# Fitting a nanobody to a bacterial Amphi-Trp domain

A glutamate on a helix, ringed by nanobody side chains, was the most distinctive residue of this site. The target, a bacterial Amphi-Trp domain-containing protein, also presented hydrophobic helix residues and a neighbouring strand that ran into a loop.

Target sequence: MGHDQRFVFESVQDAGSIRKYLEAVMEGLDKGRLVVTTGAEEFVLEPAGLLNFTVKARRRGGEGRLSLAITWKCPDDEAPRSGETLSIKA

Starting nanobody: QVQLQESGGGLVQAGGSLRLSCAASERTFRVYSVGWFRQGPGKEREFAAAIDGIGGSTYYADSVKGRFTISRDNDKNTVYLQMNSLKPDDTAVYYCAAVLTLFGGRLHRPEAYDYWGQGTQVTVSS

Predicted structure:
């Protein structure tokens, strides 16, 4: 059976810093591999095949929000039920 | 596939300095975290220094802190290890390694790295 892994990252960053994270995500999509680690834990994402890409944007009450989601099916006998989601919020 | 090439090794007298280079051909190298490891005669491979690709934070093994400085030049797709005050115990094959990670929490561990160079020999004579 698959592993139920979750990583959440929240911080206050300027646009230039966020750009570097997005550049690393772009490289991970190109290479089909992106590692996410927090101290003692390692979380490996291997996007493959056609990817579902969702963009949600909202402006309300003096706040703007942009949400990007990328999902895909993991290639194993147990995986076809769902994919993993990586989200970054500012 | 990221290809890494070390250079700058050689023979040096104790107290001397060397600068090692780890170069890659791809401009995307600038977002990779890079580590330097070394393996002395009859010893296990050990961590020396690392630089995070996104944040640029640097990390050093206690045995080299204050003597070694890791840096990078993204225009040249190169990471450097400046080694000062060299000792005979620094004699080793030095390897650079790279990994694409959003957060560099385990850069001191060789298992964290996906790509490795071939190594460059550093020999420090007494």
């Amino acid at each position: 059976m698959g592993h139920d892994q979750r990583f959440v990252f929240e911080s206050v960053q300027d646009a230039g810093s966020i750009r570097k994270y997005l550049e690393a995500v772009m490289e991970g999509l190109d290479k089909g591999r992106l590692v996410v680690t927090t101290g003692a834990e390692e979380f490996v994402l291997e996007p493959a095949g056609l990817l579902n890409f969702t963009v949600k944007a909202r402006r309300r009450g003096g706040e703007g929000r942009l949400s990007l989601a990328i999902t895909w099916k993991c290639p194993d006998d147990e995986a076809p039920r769902s994919g993993e989601t990586l989200s970054i919020k500012a | 596939q990221v290809q890494l090439q070390e250079s700058g090794g050689g023979l040096v007298q104790a107290g001397g300095s060397l600068r090692l280079s780890c170069a890659a051909s791809e401009r995307t190298f600038r977002v990779y975290s890079v580590g330097w490891f070394r393996q002395g005669p009859g010893k296990e491979r050990e961590f020396a220094a690392a630089i995070d690709g996104i944040g640029g934070s640097t990390y050093y093994a206690d045995s080299v802190k204050g003597r070694f400085t890791i840096s990078r030049d993204n225009d040249k797709n190169t990471v450097y290890l400046q080694m000062n005050s060299l000792k005979p115990d620094d004699t080793a094959v030095y390897y650079c390694a790279a990994v694409l990670t959003l957060f560099g929490g385990r850069l001191h561990r060789p298992e964290a790295y996906d790509y490795w160079g071939q190594g460059t020999q550093v020999t420090v004579s007494s």

All structures and binding effects described here were computed, not measured. Numbering is sequential along each chain and follows no antibody scheme.

The nanobody's CDR1 loop surrounded that glutamate, target Glu27, while CDR2 touched the same helix and CDR3 followed the strand from Leu34 onward. Each candidate was compared with the working design, the best so far, which was initially the starting nanobody. All substitutions were in the binder.

## Thr101Ile, Leu102Pro and Gly105Asn

Thr101Ile, Leu102Pro and Gly105Asn weakened the modelled interaction. Binder Thr101 and Leu102 had both hydrogen-bonded to the backbone of target Val35, while Gly105 only grazed Thr37. Isoleucine lacks a hydroxyl and proline a backbone NH, so strand pairing may have suffered, although no reliable pose emerged to show it.

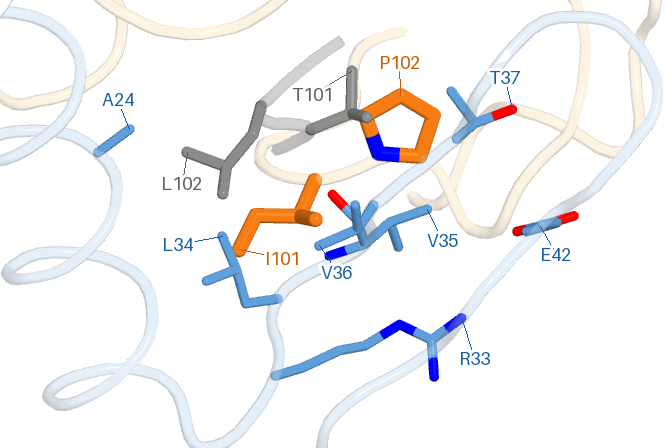
Leu102Pro and Thr101Ile, overlaid on the earlier pose near target Leu34, Val35 and Val36, with old side chains gray, new ones orange and target residues blue. These views use one predicted model apiece and draw its polar contacts as dashes; the text counts only contacts that most of the models share.

## Glu26Arg, Arg30Lys and Tyr32Phe

With Glu26Arg, Arg30Lys and Tyr32Phe, the modelled interaction got weaker. Binder Glu26 and Arg30 had formed salt bridges with target Lys31 and Glu23, respectively, and Tyr32 had hydrogen-bonded to Glu27. The new placement was uncertain, but the charge reversal and the missing hydroxyl were both plausible costs.

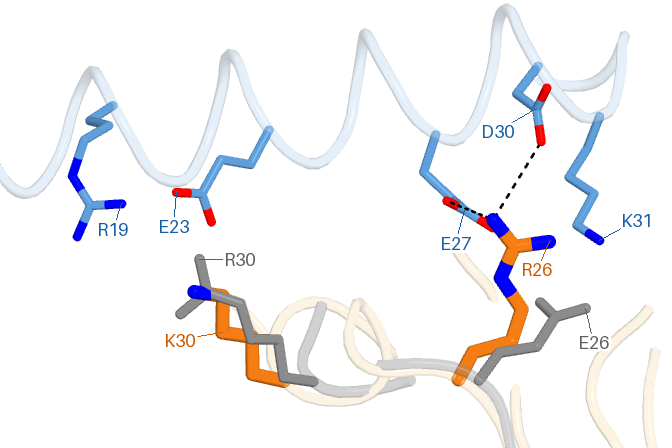
Glu26Arg and Arg30Lys near target Glu23, Glu27 and Lys31.

## Leu100Ser and Arg106Ile

Leu100Ser with Arg106Ile gave a weaker modelled interaction. Binder Leu100 had nestled among target Ala24, Glu27 and Leu34, a space that serine would probably underfill. Isoleucine could not reproduce the hydrogen bonds from Arg106 to the backbone of target Gly39 and Ala40. No dependable pose was found.

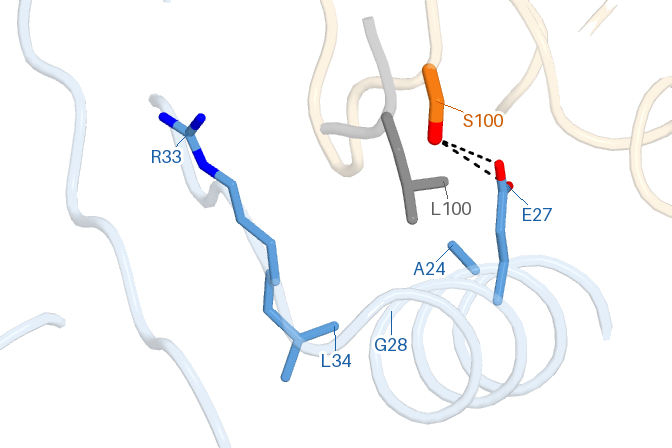
Leu100Ser near target Ala24, Glu27 and Leu34.

## Leu100His and Thr101Val

The modelled interaction weakened with Leu100His and Thr101Val. Histidine brought a polar ring to a position facing target Ala24 and Leu34. Valine kept threonine's shape but lacked the hydroxyl that had bonded to target Val35. Either could have mattered, and the binding geometry remained unresolved.

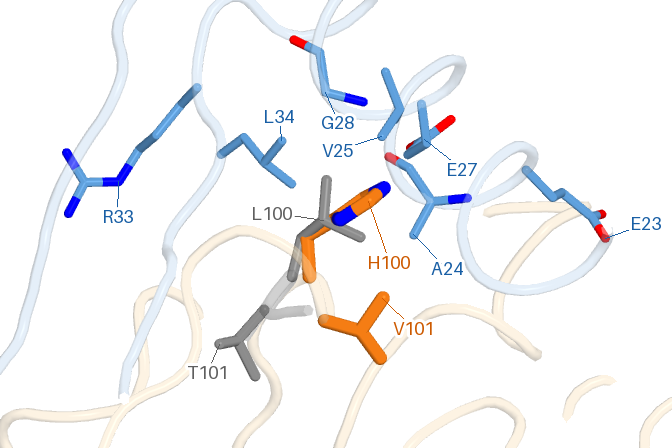
Leu100His and Thr101Val, overlaid on the earlier pose near target Ala24, Glu27 and Leu34.

## Val99Phe, Thr101Ala and Asp114Ala

Val99Phe, Thr101Ala and Asp114Ala made the modelled interaction weaker. A bulky ring replaced a valine that had brushed target Val35, while the alanines removed the hydroxyl bonded to Val35 and the charge paired with target Arg33. This candidate could not be placed reliably, and the starting nanobody remained the working design.

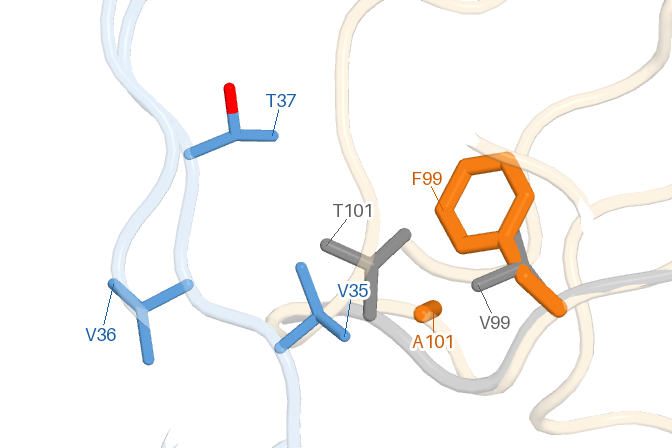
Thr101Ala and Val99Phe, overlaid on the earlier pose near target Val35, Val36 and Thr37.

## Gly55Thr and Gly105Asn

Gly55Thr and Gly105Asn made the modelled interaction much stronger. Binder Asn105 hydrogen-bonded to the side chain and backbone of target Thr38, where glycine had only skimmed Thr37. Thr55 in CDR2 gained a faint contact with target Tyr21. An amide suits a polar loop, making asparagine the likelier contributor, though neither substitution was tested alone. Both were carried forward.

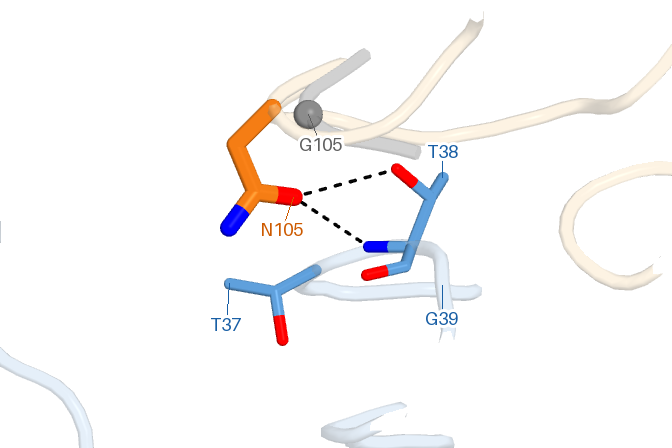
Gly105Asn beside target Thr37, Thr38 and Gly39.

## Ile54Thr and Ala112Ile

A weaker modelled interaction followed Ile54Thr and Ala112Ile. Binder Ile54 had rested against target Lys20 and Tyr21, but the smaller, more polar threonine kept only Tyr21. Position 112 moved from target Thr38 to Glu42, and binder Thr101 lost its bond to Val35. New hydrogen bonds to target Thr37 apparently did not compensate.

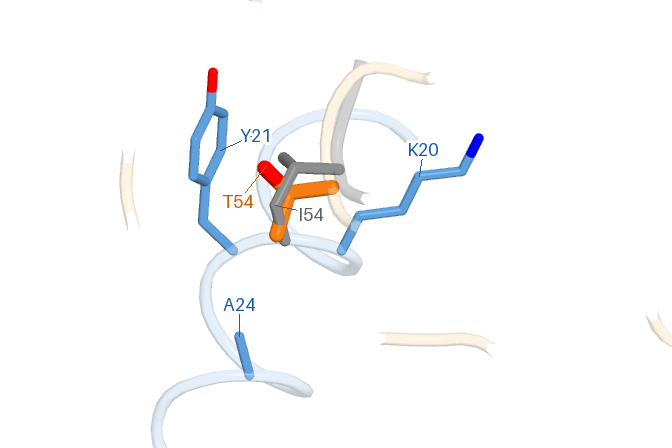
Ile54Thr near target Lys20, Tyr21 and Ala24.

## Gly56Asp, Asn105Gly and Ala112Ser

Under Gly56Asp, Asn105Gly and Ala112Ser, the modelled interaction became weaker. Binder position 56 had no stable target contact before or after. Restoring glycine at 105 removed its hydrogen bonds to target Thr38, the most evident loss, while Ser112 left Thr38 and only grazed Glu42.

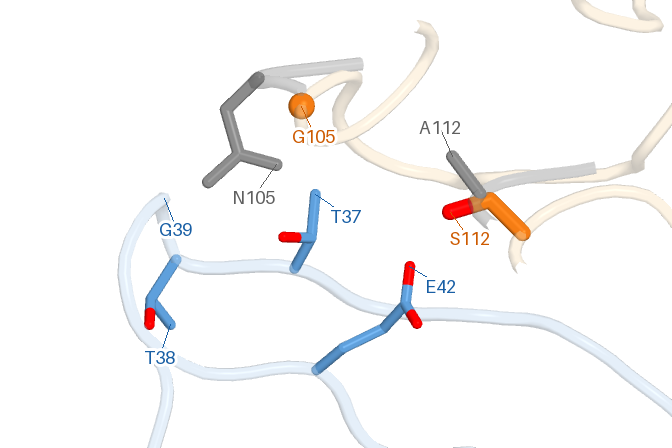
Asn105Gly and Ala112Ser near target Thr37, Thr38 and Glu42.

## Arg30Ser and Asn105Gly

Arg30Ser paired with Asn105Gly weakened the modelled interaction. Binder Ser30 gave up the salt bridge to target Glu23 and merely brushed Lys20. Gly105 again lost the bonds to target Thr38, consistent with a useful role for asparagine, although this pair could not separate the two losses.

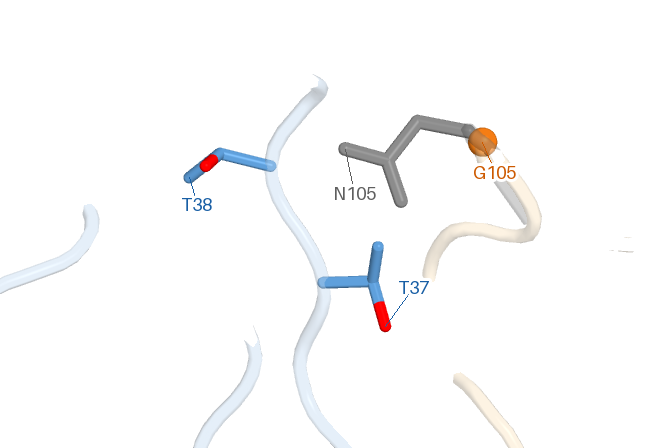
Asn105Gly beside target Thr37 and Thr38.

## Thr28Lys and Ala112Ser

For Thr28Lys with Ala112Ser, the modelled interaction was weaker. Binder Lys28 still lay against target Glu27, but it lost threonine's hydrogen bond and formed no salt bridge despite its opposite charge. Ser112 slipped away from target Thr38, and binder Arg106 shifted from Gly39 toward Thr37 and Ala40.

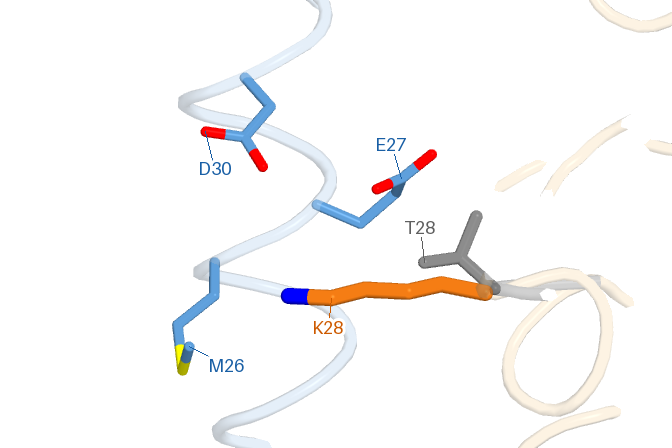
Thr28Lys near target Met26, Glu27 and Asp30.

## Asn105Asp and Asp114Asn

Asn105Asp and Asp114Asn left the modelled interaction far weaker. Unlike the amide that had bonded to target Thr38, a charged aspartate side chain cannot donate a hydrogen bond. Neutralizing binder Asp114 removed the charge that paired with target Arg33, though also a possible repulsion from Glu42. With no trustworthy pose, these explanations remained inferences.

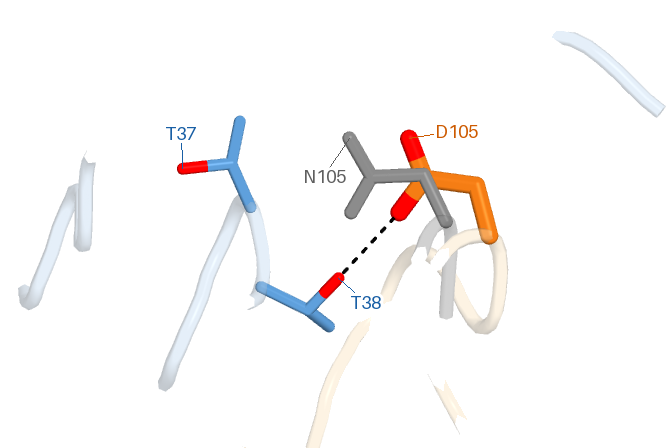
Asn105Asp beside target Thr37 and Thr38.

## Thr28Lys, Arg106Gly and Ala112Ser

The modelled interaction grew stronger with Thr28Lys, Arg106Gly and Ala112Ser, and all three entered the working design. Binder Gly106 lost arginine's contact with target Gly39 but kept the backbone bond to Thr38. Lys28 again touched target Glu27 without a hydrogen bond, while Ser112 now stayed against Thr38. Binder Leu102 regained contact with target Val36, and Phe103 gained backbone pairing with Thr38.

This candidate differed from the Thr28Lys and Ala112Ser pair only by Arg106Gly, so glycine made the difference in that background. Its small size and flexibility may have let CDR3 settle along the strand.

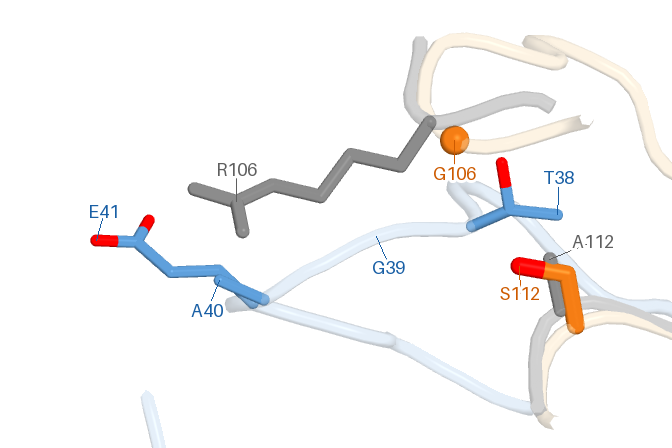
Arg106Gly and Ala112Ser near target Thr38, Gly39 and Ala40.

## Val31Ala and Leu102Gly

Val31Ala and Leu102Gly greatly weakened the modelled interaction. Binder Val31 had covered target Glu23 and Ala24, while Leu102 had touched Leu34 and Val36 and paired with the Val35 backbone. Both substitutions stripped away hydrophobic surface, and glycine may also have loosened the strand pairing. No convincing pose remained.

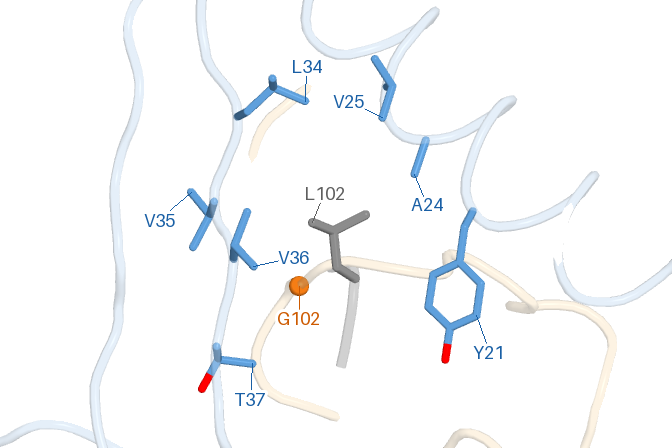
Leu102Gly near target Leu34, Val35 and Val36.

## Arg30Lys and Phe103Leu

With Arg30Lys and Phe103Leu came a much weaker modelled interaction. Binder Lys30 lost the salt bridge to target Glu23. Leu103 still reached target Phe7, Phe9 and Val36 but missed Tyr21, and its backbone pairing shifted from Val36 and Thr38 to Thr37. Binder Asn105 also lost its bonds to Thr38. Leucine probably filled this aromatic pocket less well than a flat ring.

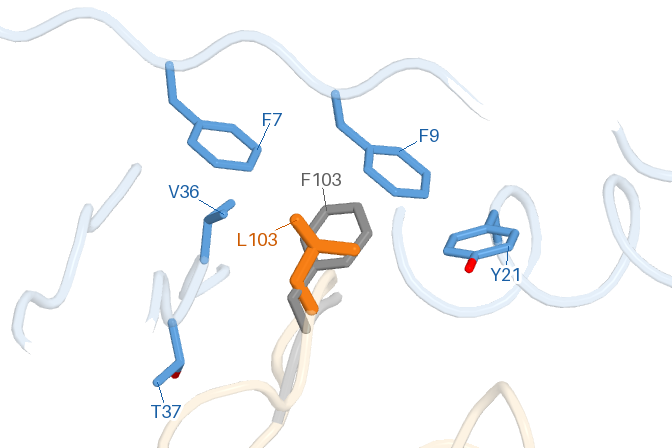
Phe103Leu among target Phe7, Phe9, Tyr21 and Val36.

## Arg30Ser and Glu111Gln

Arg30Ser and Glu111Gln strengthened the modelled interaction, and both were kept. Binder Ser30 abandoned the salt bridge to target Glu23, Asn105 lost a hydrogen bond to Thr38, and position 111 only brushed Glu42 before and after. These contacts did not explain the gain, though glutamine may have eased repulsion from Glu42. The salt bridge appeared dispensable here, which pointed toward Asn105Gly and Phe103Leu as the costs in earlier pairs.

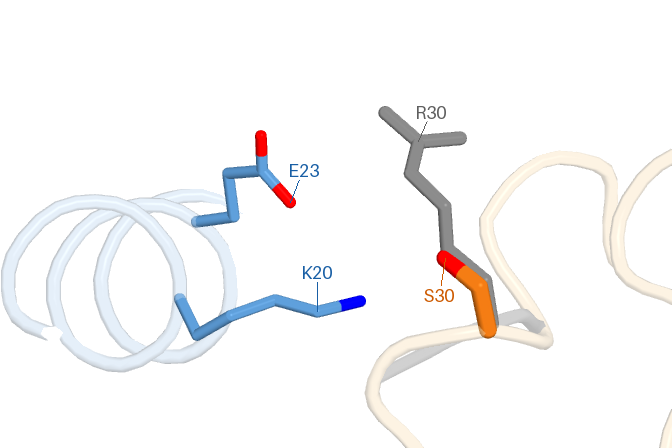
Arg30Ser near target Lys20 and Glu23.

## Tyr32Asn and Asn105Arg

The modelled interaction became far weaker with Tyr32Asn and Asn105Arg. The short asparagine at binder position 32 lost all of tyrosine's contact with target Glu27. Arg105 kept a backbone bond to target Thr38 and added one with Gly39, but lost the bond to Thr37. Binder Leu100 also parted from target Leu34 and Val35, suggesting a wider disturbance of CDR3.

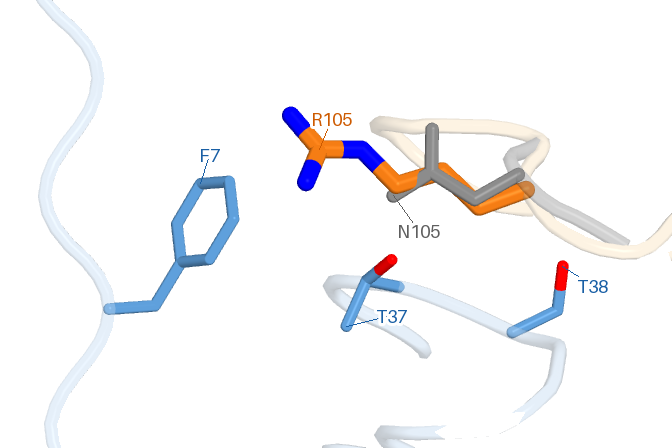
Asn105Arg near target Phe7, Thr37 and Thr38.

## The final design and what the target wants

The best design overall carried Thr28Lys, Arg30Ser, Gly55Thr, Gly105Asn, Arg106Gly, Glu111Gln and Ala112Ser. Its modelled interaction was much stronger than that of the starting nanobody, with moderate confidence in the predicted interface.

Final nanobody: QVQLQESGGGLVQAGGSLRLSCAASERKFSVYSVGWFRQGPGKEREFAAAIDGITGSTYYADSVKGRFTISRDNDKNTVYLQMNSLKPDDTAVYYCAAVLTLFGNGLHRPQSYDYWGQGTQVTVSS

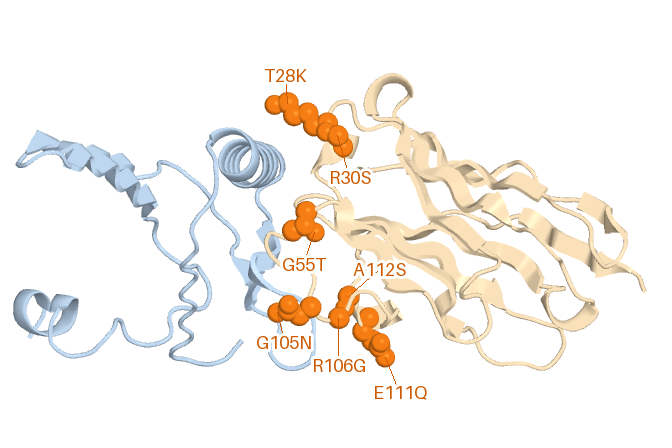
The final complex, with the target pale blue, the binder pale orange and side chains that differ from the start as orange spheres.

The predictions favored a CDR3 that paired with the target's backbone from Val35 to Thr38. They retained leucines at binder positions 100 and 102 against target Leu34, a hydroxyl at 101 for Val35, and an aromatic ring at 103 among Phe7, Phe9 and Tyr21. Beside target Thr37 and Thr38, they preferred a neutral amide at binder position 105, followed by glycine.

Along the helix, the favored binder kept hydrophobic Val31 and Ile54, with Tyr32 bonded to target Glu27. Its acidic Glu26 and Asp114 faced target Lys31 and Arg33, respectively, while position 30 needed no charge.

Because substitutions came in groups, most single-position preferences remained inferences. Taken together, the predictions argued against shrinking the hydrophobic anchors, putting proline in the paired strand, removing the hydroxyls at binder positions 32 and 101, or placing a charge at 105.